Tuning a minibinder against methionine-tRNA ligase

The binder covered a patch of beta strands and adjoining loops on methionine-tRNA ligase, the enzyme that loads methionine onto its tRNA. Aromatic and aliphatic side chains were interspersed there with polar ones.

The target sequence, possibly a single domain of the enzyme: MTFEEILPGLKDKKKYVRTGWGGAENYVQLFDTIEQNGVALEVTPYFLINVSGEGEGFSMWSPTACDVLATDWVEVHD

The 68-residue starting binder: SLEAARQAAKEELQAILREYAGGHLHEFFIFPNGDGDDYRLEIAHPGLVPPEVRDRILDLLRIIFKKQ

Modelled complex:
């Protein structure tokens, strides 16, 4: 899928990954809240990337020009 | 009360974000940076946000997420 094709799903907080990454990247997802100690705060939406391995967890993510122009986007289910 | 303080802090935070977020000045990215009340605040244009405003945002987050 192209980035244009996945963008509605991203806005619906679905998970997506590029097959060309071939690395520790599990998925990108949009978030619009921060939750801690049973309290949720609504914030300006942002993207995080989930990665595996030693740097495991979420990191700030922004699409590069290559990501925006890519056609190897796939949905991550589950 | 804690709930009243939390609500007031949320309202003040929204007012600050409307003033300083929104394209031309900066974007605030607030996400967890560990346990407890620790948050990472990244600002796209840090030179456009006075240090006292950044410190106030962090203080408001501590109030909002304070354990009961």
């Amino acid at each position: 899928m192209t980035f244009e094709e996945i963008l509605p799903g991203l806005k619906d907080k679905k998970k997506y990954v590029r097959t060309g990454w071939g690395g520790a990247e599990n998925y990108v997802q949009l978030f619009d809240t921060i939750e801690q100690n049973g309290v949720a705060l609504e914030v300006t939406p942002y993207f995080l990337i989930n990665v595996s391995g030693e740097g495991e967890g979420f990191s700030m993510w922004s699409p590069t020009a290559c990501d925006v122009l890519a056609t190897d986007w796939v949905e991550v289910h589950d | 009360s804690l709930e009243a303080a939390r609500q007031a802090a949320k309202e003040e935070l929204q007012a600050i974000l409307r003033e300083y977020a929104g394209g031309h000045l900066h974007e605030f990215f607030i996400f967890p940076n560990g346990d407890g009340d620790d948050y990472r605040l990244e600002i796209a244009h840090p030179g456009l946000v006075p240090p006292e405003v950044r410190d106030r945002i962090l203080d408001l987050l501590r109030i909002i997420f304070k354990k009961q």

All structures here were computed, and the effect of each edit was judged from those predictions rather than measured.

The first mutant changed binder Leu13 to Lys in helix 1, where the leucine grazed target Leu41. The predicted effect on binding was negative, so the starting design remained the running best. No reliable pose emerged, though a charge may have been unwelcome in a hydrophobic spot.

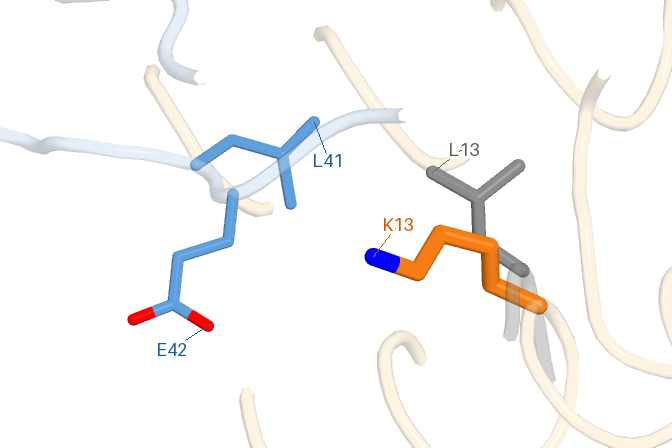
Leu13 to Lys laid onto the earlier pose, with the old side chain gray, the new one orange, and target Leu41 and Glu42 blue. Dashes in these pictures mark polar contacts in a single prediction; only those that persist from model to model count as bonds in the text.

Binder Tyr39, in strand 2, hydrogen bonded to target Gln36 and rested against it. Tyr39 to Ser was flagged as a possible no-op for predicted affinity and was not kept. Serine made no lasting target contact, and binder Phe29 lost its packing on target Tyr46, so the tyrosine's interactions were apparently worth little.

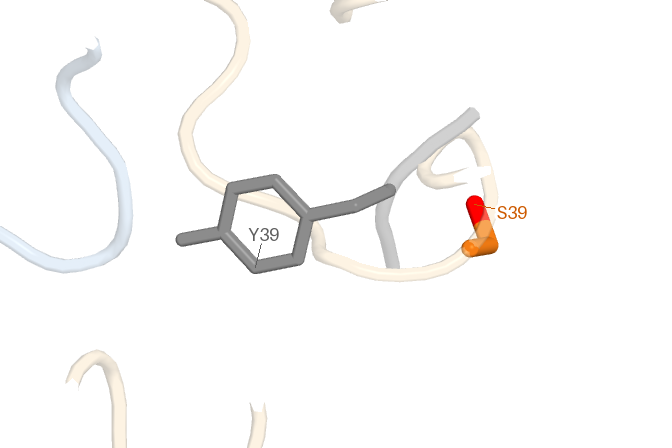
Tyr39 to Ser, with the old binder laid onto the new pose and no target residue near enough to draw.

Next, binder Lys10 to Tyr was paired with Ile30 to Met. Lys10, in helix 1, skimmed target Val39, Ala40 and Leu41, while Ile30, in strand 1, sat against target Ile34. This mutant was predicted to associate less readily than the running best and was dropped. It could not be placed with confidence, and neither edit could be singled out.

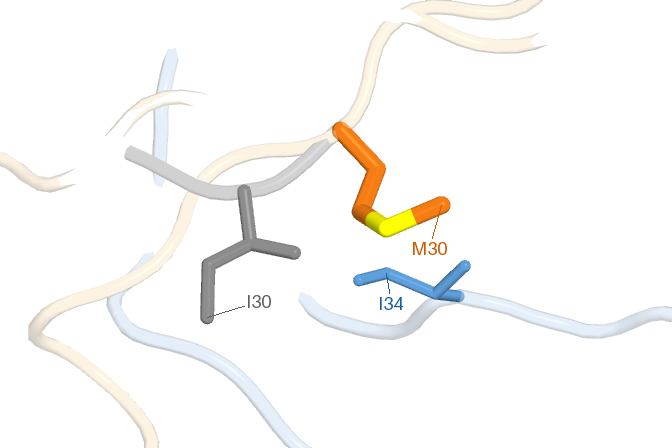
Ile30 to Met beside target Ile34.

Binder Phe31 to Val replaced a strand 1 ring that lay against target Met60. The computed effect on binding was positive, and this became the running best. Valine packed against target Phe58 instead. Binder Pro32 also reached Phe58, binder Glu42 settled against Met60, and binder Asp38 gained a backbone hydrogen bond to target Gln36. A smaller, beta-branched side chain, well suited to a strand, probably let its neighbors sit closer.

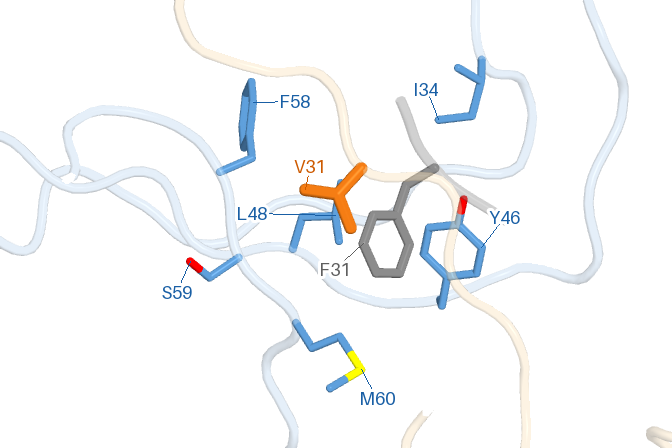
Phe31 to Val among target Ile34, Tyr46, Leu48, Phe58, Ser59 and Met60.

In strand 2, binder Glu42 leaned on target Met60 and hydrogen bonded to its backbone. Glu42 to Ser was flagged for a large predicted affinity loss, so glutamate stayed. There was no trustworthy pose to inspect, but serine was plausibly too short to preserve those interactions.

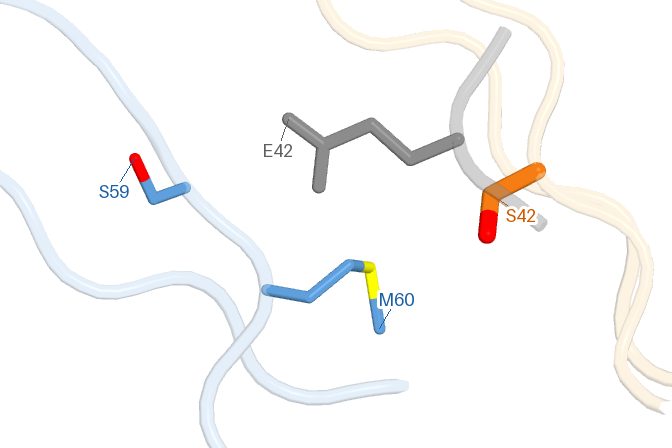
Glu42 to Ser near target Ser59 and Met60.

Binder Gly34 to Ala added a methyl group to a loop residue that brushed target Glu56, Gly57 and Phe58. The mutant was expected to associate more readily and became the running best. Alanine itself only grazed Gly57, but binder Val31 and Pro32 gained packing on target Leu48, while Pro32 left target Ile34. The benefit therefore looked indirect, perhaps from a stiffer loop repositioning the end of strand 1.

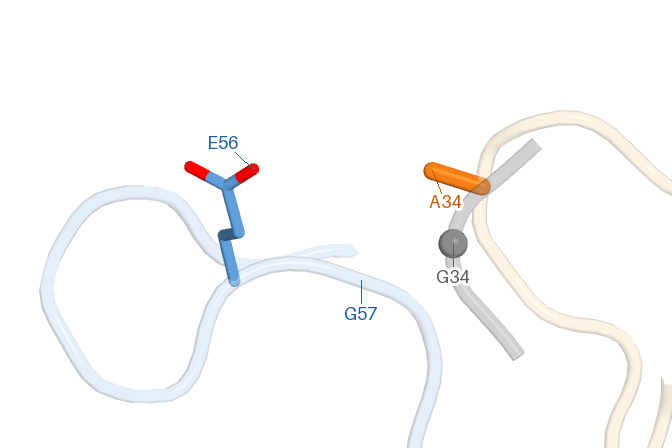
Gly34 to Ala next to target Glu56 and Gly57.

Binder Phe29 to Tyr came together with Ile43 to Leu. Phe29, in strand 1, pressed on target Tyr46 and Met60, and Ile43, in strand 2, just reached Met60. The modelled effect on binding was neutral, and neither edit was kept. Both new residues reproduced the old contacts, as might be expected of such similar side chains.

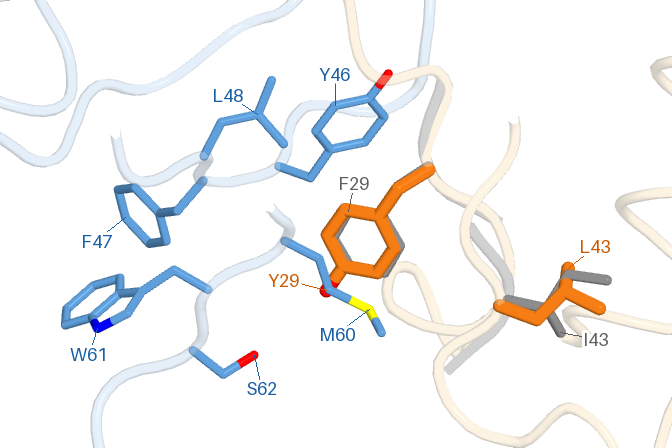
Phe29 to Tyr and Ile43 to Leu, with target residues including Tyr46, Leu48 and Met60.

Another pair combined binder Ile43 to Met, at that marginal contact with target Met60, and Phe65 to Lys in helix 2. Phe65 nestled among target Ile34, Gln36, Val39 and Leu41, with a backbone hydrogen bond to Asn37. The prediction flagged a large affinity loss, and the pair was discarded. No dependable pose was found. Putting a charge into that mostly hydrophobic patch seemed the likelier cause, although the edits were not separated.

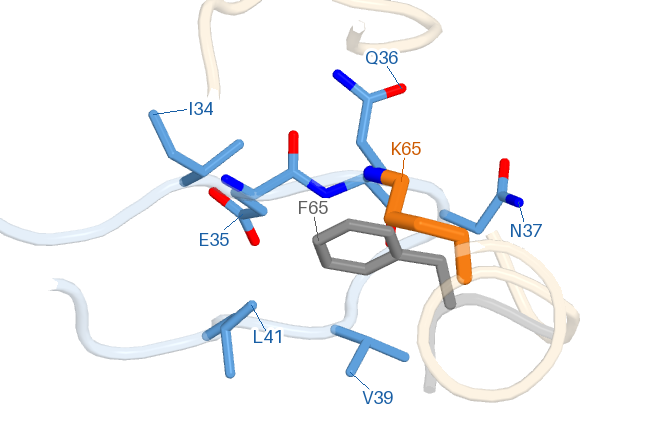
Phe65 to Lys laid onto the earlier pose, amid target Ile34, Glu35, Gln36, Asn37, Val39 and Leu41.

Binder Phe29 to Leu put an aliphatic side chain in place of the ring facing target Tyr46 and Met60. This mutant was predicted to associate far less readily and was set aside. Leucine held only Met60, and the binder shifted. Although binder Leu25 picked up target Val43, binder Ile30 lost its backbone hydrogen bond to Tyr46, and binder Val31 came off target Leu48 and Phe58. The flat ring had probably helped seat the whole strand.

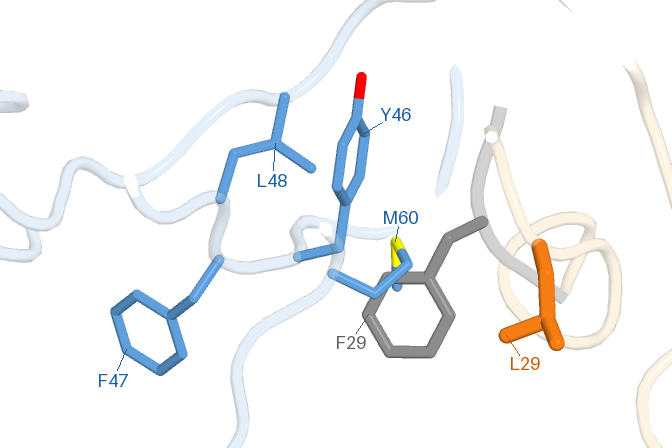
Phe29 to Leu with target Tyr46, Phe47, Leu48 and Met60.

Binder Val31 to Ile added a carbon to the side chain resting on target Leu48 and Phe58. Its predicted effect on binding was neutral, leaving the running best unchanged. Isoleucine kept those partners and also reached target Met60, but binder Glu42 stopped packing there, so gain and loss may have cancelled.

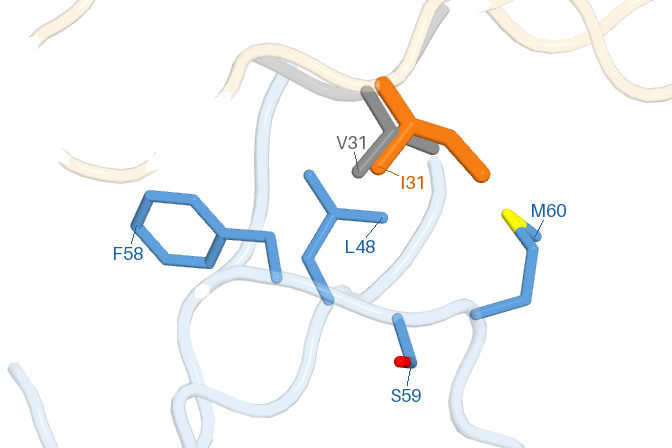
Val31 to Ile against target Leu48, Phe58, Ser59 and Met60.

Binder Leu25 to Gly was then combined with Val31 to Ile. Leu25 sat in a loop without a steady target partner, while Val31 still lay on target Leu48 and Phe58. The pair was flagged for a predicted affinity gain, and both edits entered the running best. Gly25 lightly touched target Thr44, to which binder His24 now made a backbone hydrogen bond. Ile31 again took over packing on target Met60 from binder Glu42, and binder Gly36 lost a backbone hydrogen bond to target Gln36. Since isoleucine alone had been neutral, glycine likely made the difference, perhaps by letting the loop bend toward Thr44.

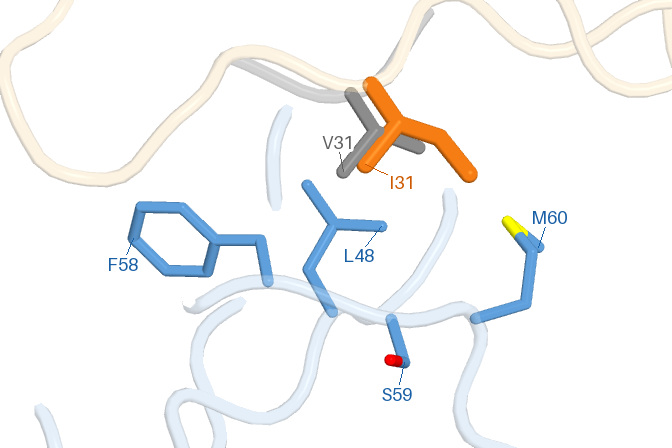
The Val31 to Ile edit of this pair, with target Leu48, Phe58, Ser59 and Met60.

The next mutant carried binder Leu17 to Lys and Gly25 to Leu. Leu17, in helix 1, had no regular target contact, and Gly25 grazed target Thr44. It was computed to associate less readily than the running best and was not kept. Neither new side chain engaged the target, and Thr44 lost its hydrogen bond with binder His24 and its packing with binder His26. That fitted a role for glycine in the loop, though the lysine might also have unsettled the binder's fold.

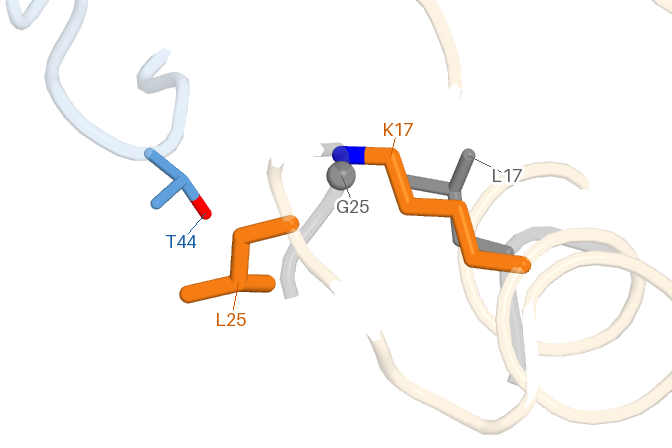
Gly25 to Leu and Leu17 to Lys, shown with target Thr44.

Binder Ile31 to Leu moved the branch point of the side chain contacting target Leu48, Phe58 and Met60. The predicted effect on binding was strongly negative, so isoleucine stayed. Leucine retained Leu48 and Met60 but traded Phe58 for target Ser59, and binder His24 lost its bond to target Thr44. With valine and isoleucine performing alike, and phenylalanine and leucine faring worse, a compact beta-branched shape seemed to matter more than hydrophobicity alone.

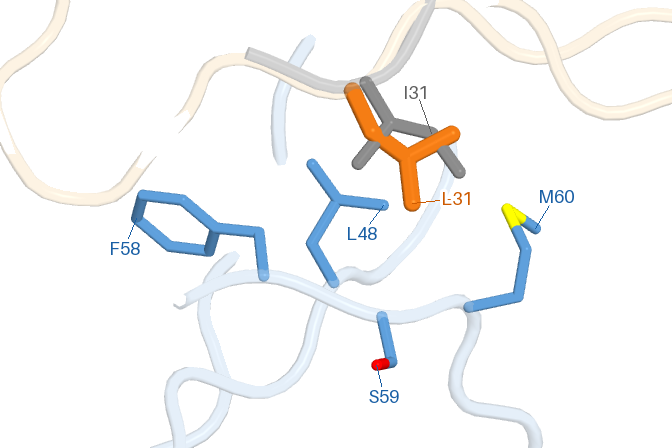
Ile31 to Leu among target Leu48, Phe58, Ser59 and Met60.

By this stage binder Lys10, in helix 1, lay against target Leu41. Lys10 to Arg was flagged as a possible no-op for modelled affinity and was not adopted. Arginine exchanged that packing for a hydrogen bond to the backbone of target Ala40, apparently an even trade.

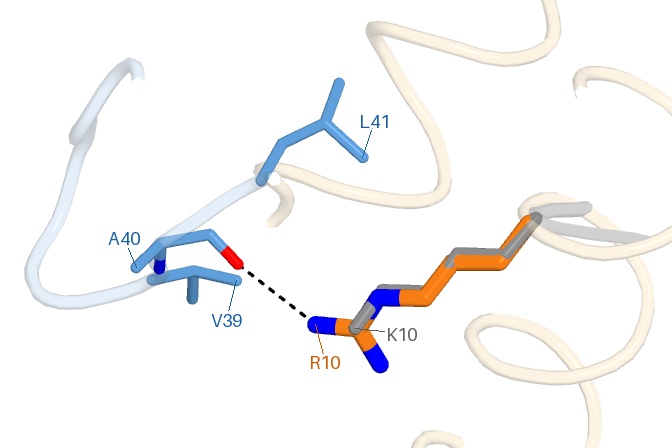
Lys10 to Arg beside target Val39, Ala40 and Leu41.

Binder Phe29 to Trp and Ile30 to Val altered neighbors in strand 1. Phe29 rested on target Tyr46 and Met60, while Ile30 touched target Ile34 and made a backbone hydrogen bond to Tyr46. The mutant was expected to associate far less readily and was dropped. Both positions kept their partners, and only the bond from binder His24 to target Thr44 disappeared, so the contacts hardly explained a loss this large. The indole's bulk or valine's shorter reach could have contributed.

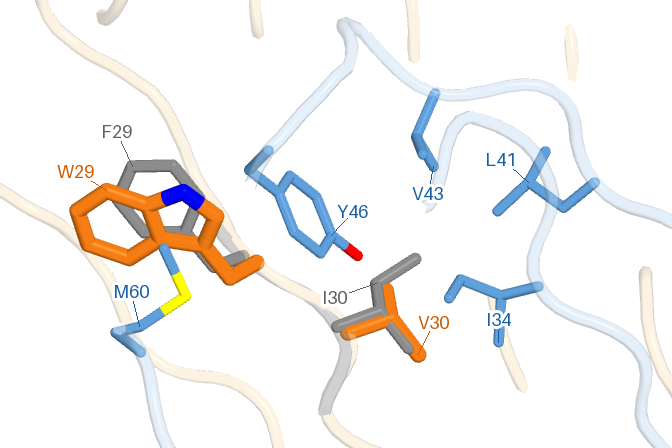
Phe29 to Trp and Ile30 to Val with target Ile34, Leu41, Val43, Tyr46 and Met60.

Binder Phe29 to Leu was also tried in the design carrying Gly25 and Ile31, where the ring still met target Tyr46 and Met60. The computed effect on binding was negative, and phenylalanine stayed. This time leucine reached both partners, but binder Ile31 lost Met60 and binder His24 lost its bond to target Thr44. Again the ring seemed to support contacts beyond its own.

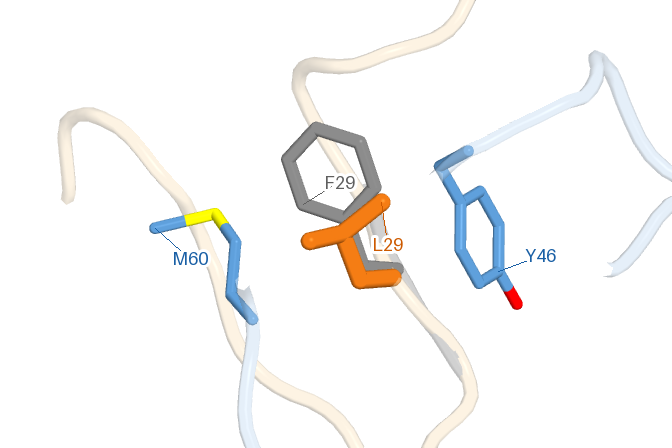
Phe29 to Leu next to target Tyr46 and Met60.

Binder Arg40 to Lys was paired with Phe65 to His. Arg40, in strand 2, formed a salt bridge with target Glu56 and hydrogen bonded to the backbone of target Phe58. Phe65 occupied its patch of target Ile34, Gln36, Val39 and Leu41, with its backbone bond to Asn37. The pair was flagged for a large predicted affinity loss and discarded. Lysine found no steady partner, and histidine only packed on and hydrogen bonded to Gln36. Binder Arg6 moved from target Val39 to Asn37, binder Lys10 moved from target Leu41 to Val39, and binder Leu13 met Leu41, while binder His24 lost its bond to target Thr44. Losing either arginine's polar reach or phenylalanine's hydrophobic cover could have been responsible.

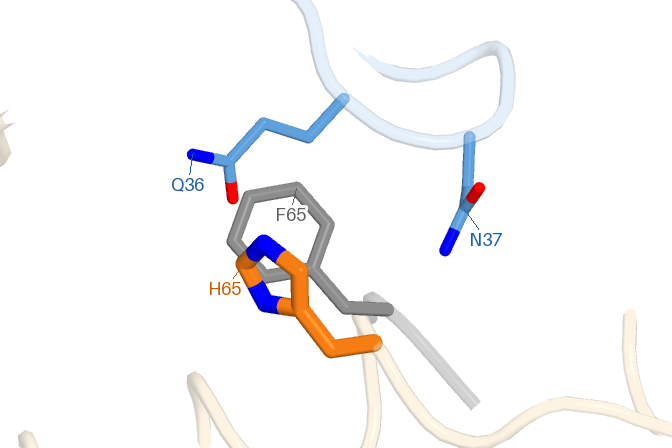
Phe65 to His near target Gln36 and Asn37, with the old binder laid onto the new pose.

Binder Phe29 to Tyr, on its own, added a hydroxyl to the ring lying on target Tyr46 and Met60. The predicted effect on binding was neutral, and the edit was not kept. Tyrosine held the same partners, although binder Ile31 slipped off target Leu48. Its six-membered ring presumably did the same job as phenylalanine's.

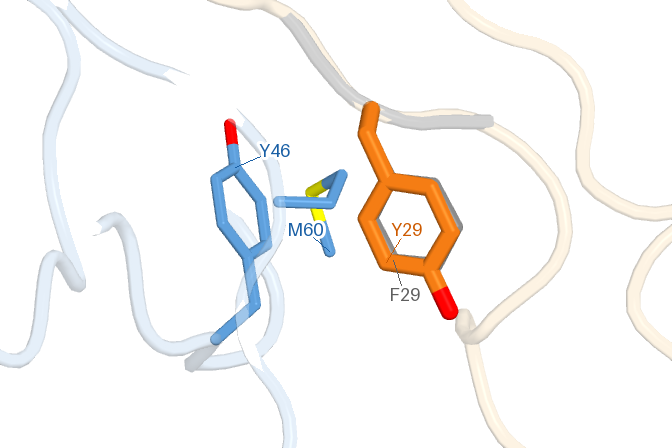
Phe29 to Tyr against target Tyr46 and Met60.

The best design overall carried Leu25 to Gly, Phe31 to Ile (by way of valine) and Gly34 to Ala. It was predicted to bind far better than the start, with a confidently modelled interface.

Its sequence: SLEAARQAAKEELQAILREYAGGHGHEFFIIPNADGDDYRLEIAHPGLVPPEVRDRILDLLRIIFKKQ

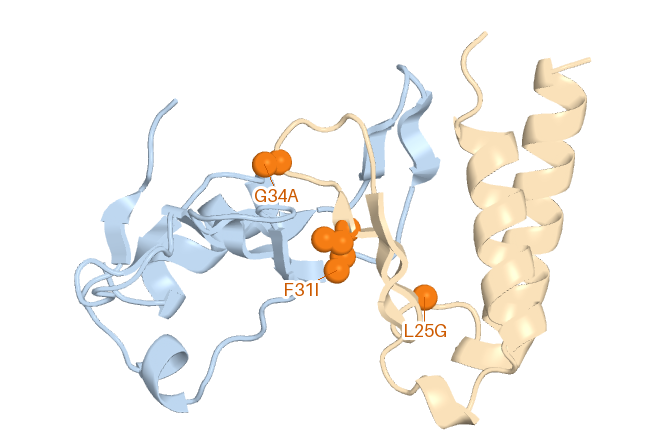
The whole final complex, with the target pale blue, the binder pale orange and the side chains that differ from the start as orange spheres.

Against this target, the predictions favored a closely fitted hydrophobic strand 1. That meant Phe or Tyr at binder position 29 against target Tyr46 and Met60, and beta-branched Ile or Val at position 31 which, with binder Pro32, covered target Leu48 and Phe58. The best design also retained binder Ile30 on target Ile34, binder Phe65 on the patch around target Val39 and Leu41, and binder Arg40 opposite target Glu56, though these were only ever edited in pairs. Around that core, the models preferred Glu over Ser at binder position 42, Ala over Gly at 34, and Gly at 25, which appeared to bring its loop onto target Thr44.

The predictions argued against Leu at binder position 29, Leu or Phe at 31, and Lys at 13. Less certainly, because other edits came with them, they also disfavored Trp at 29, Met or Val at 30, Lys at 40, and a charged or polar residue at 65. On this surface, side-chain shape appeared to count as much as hydrophobicity.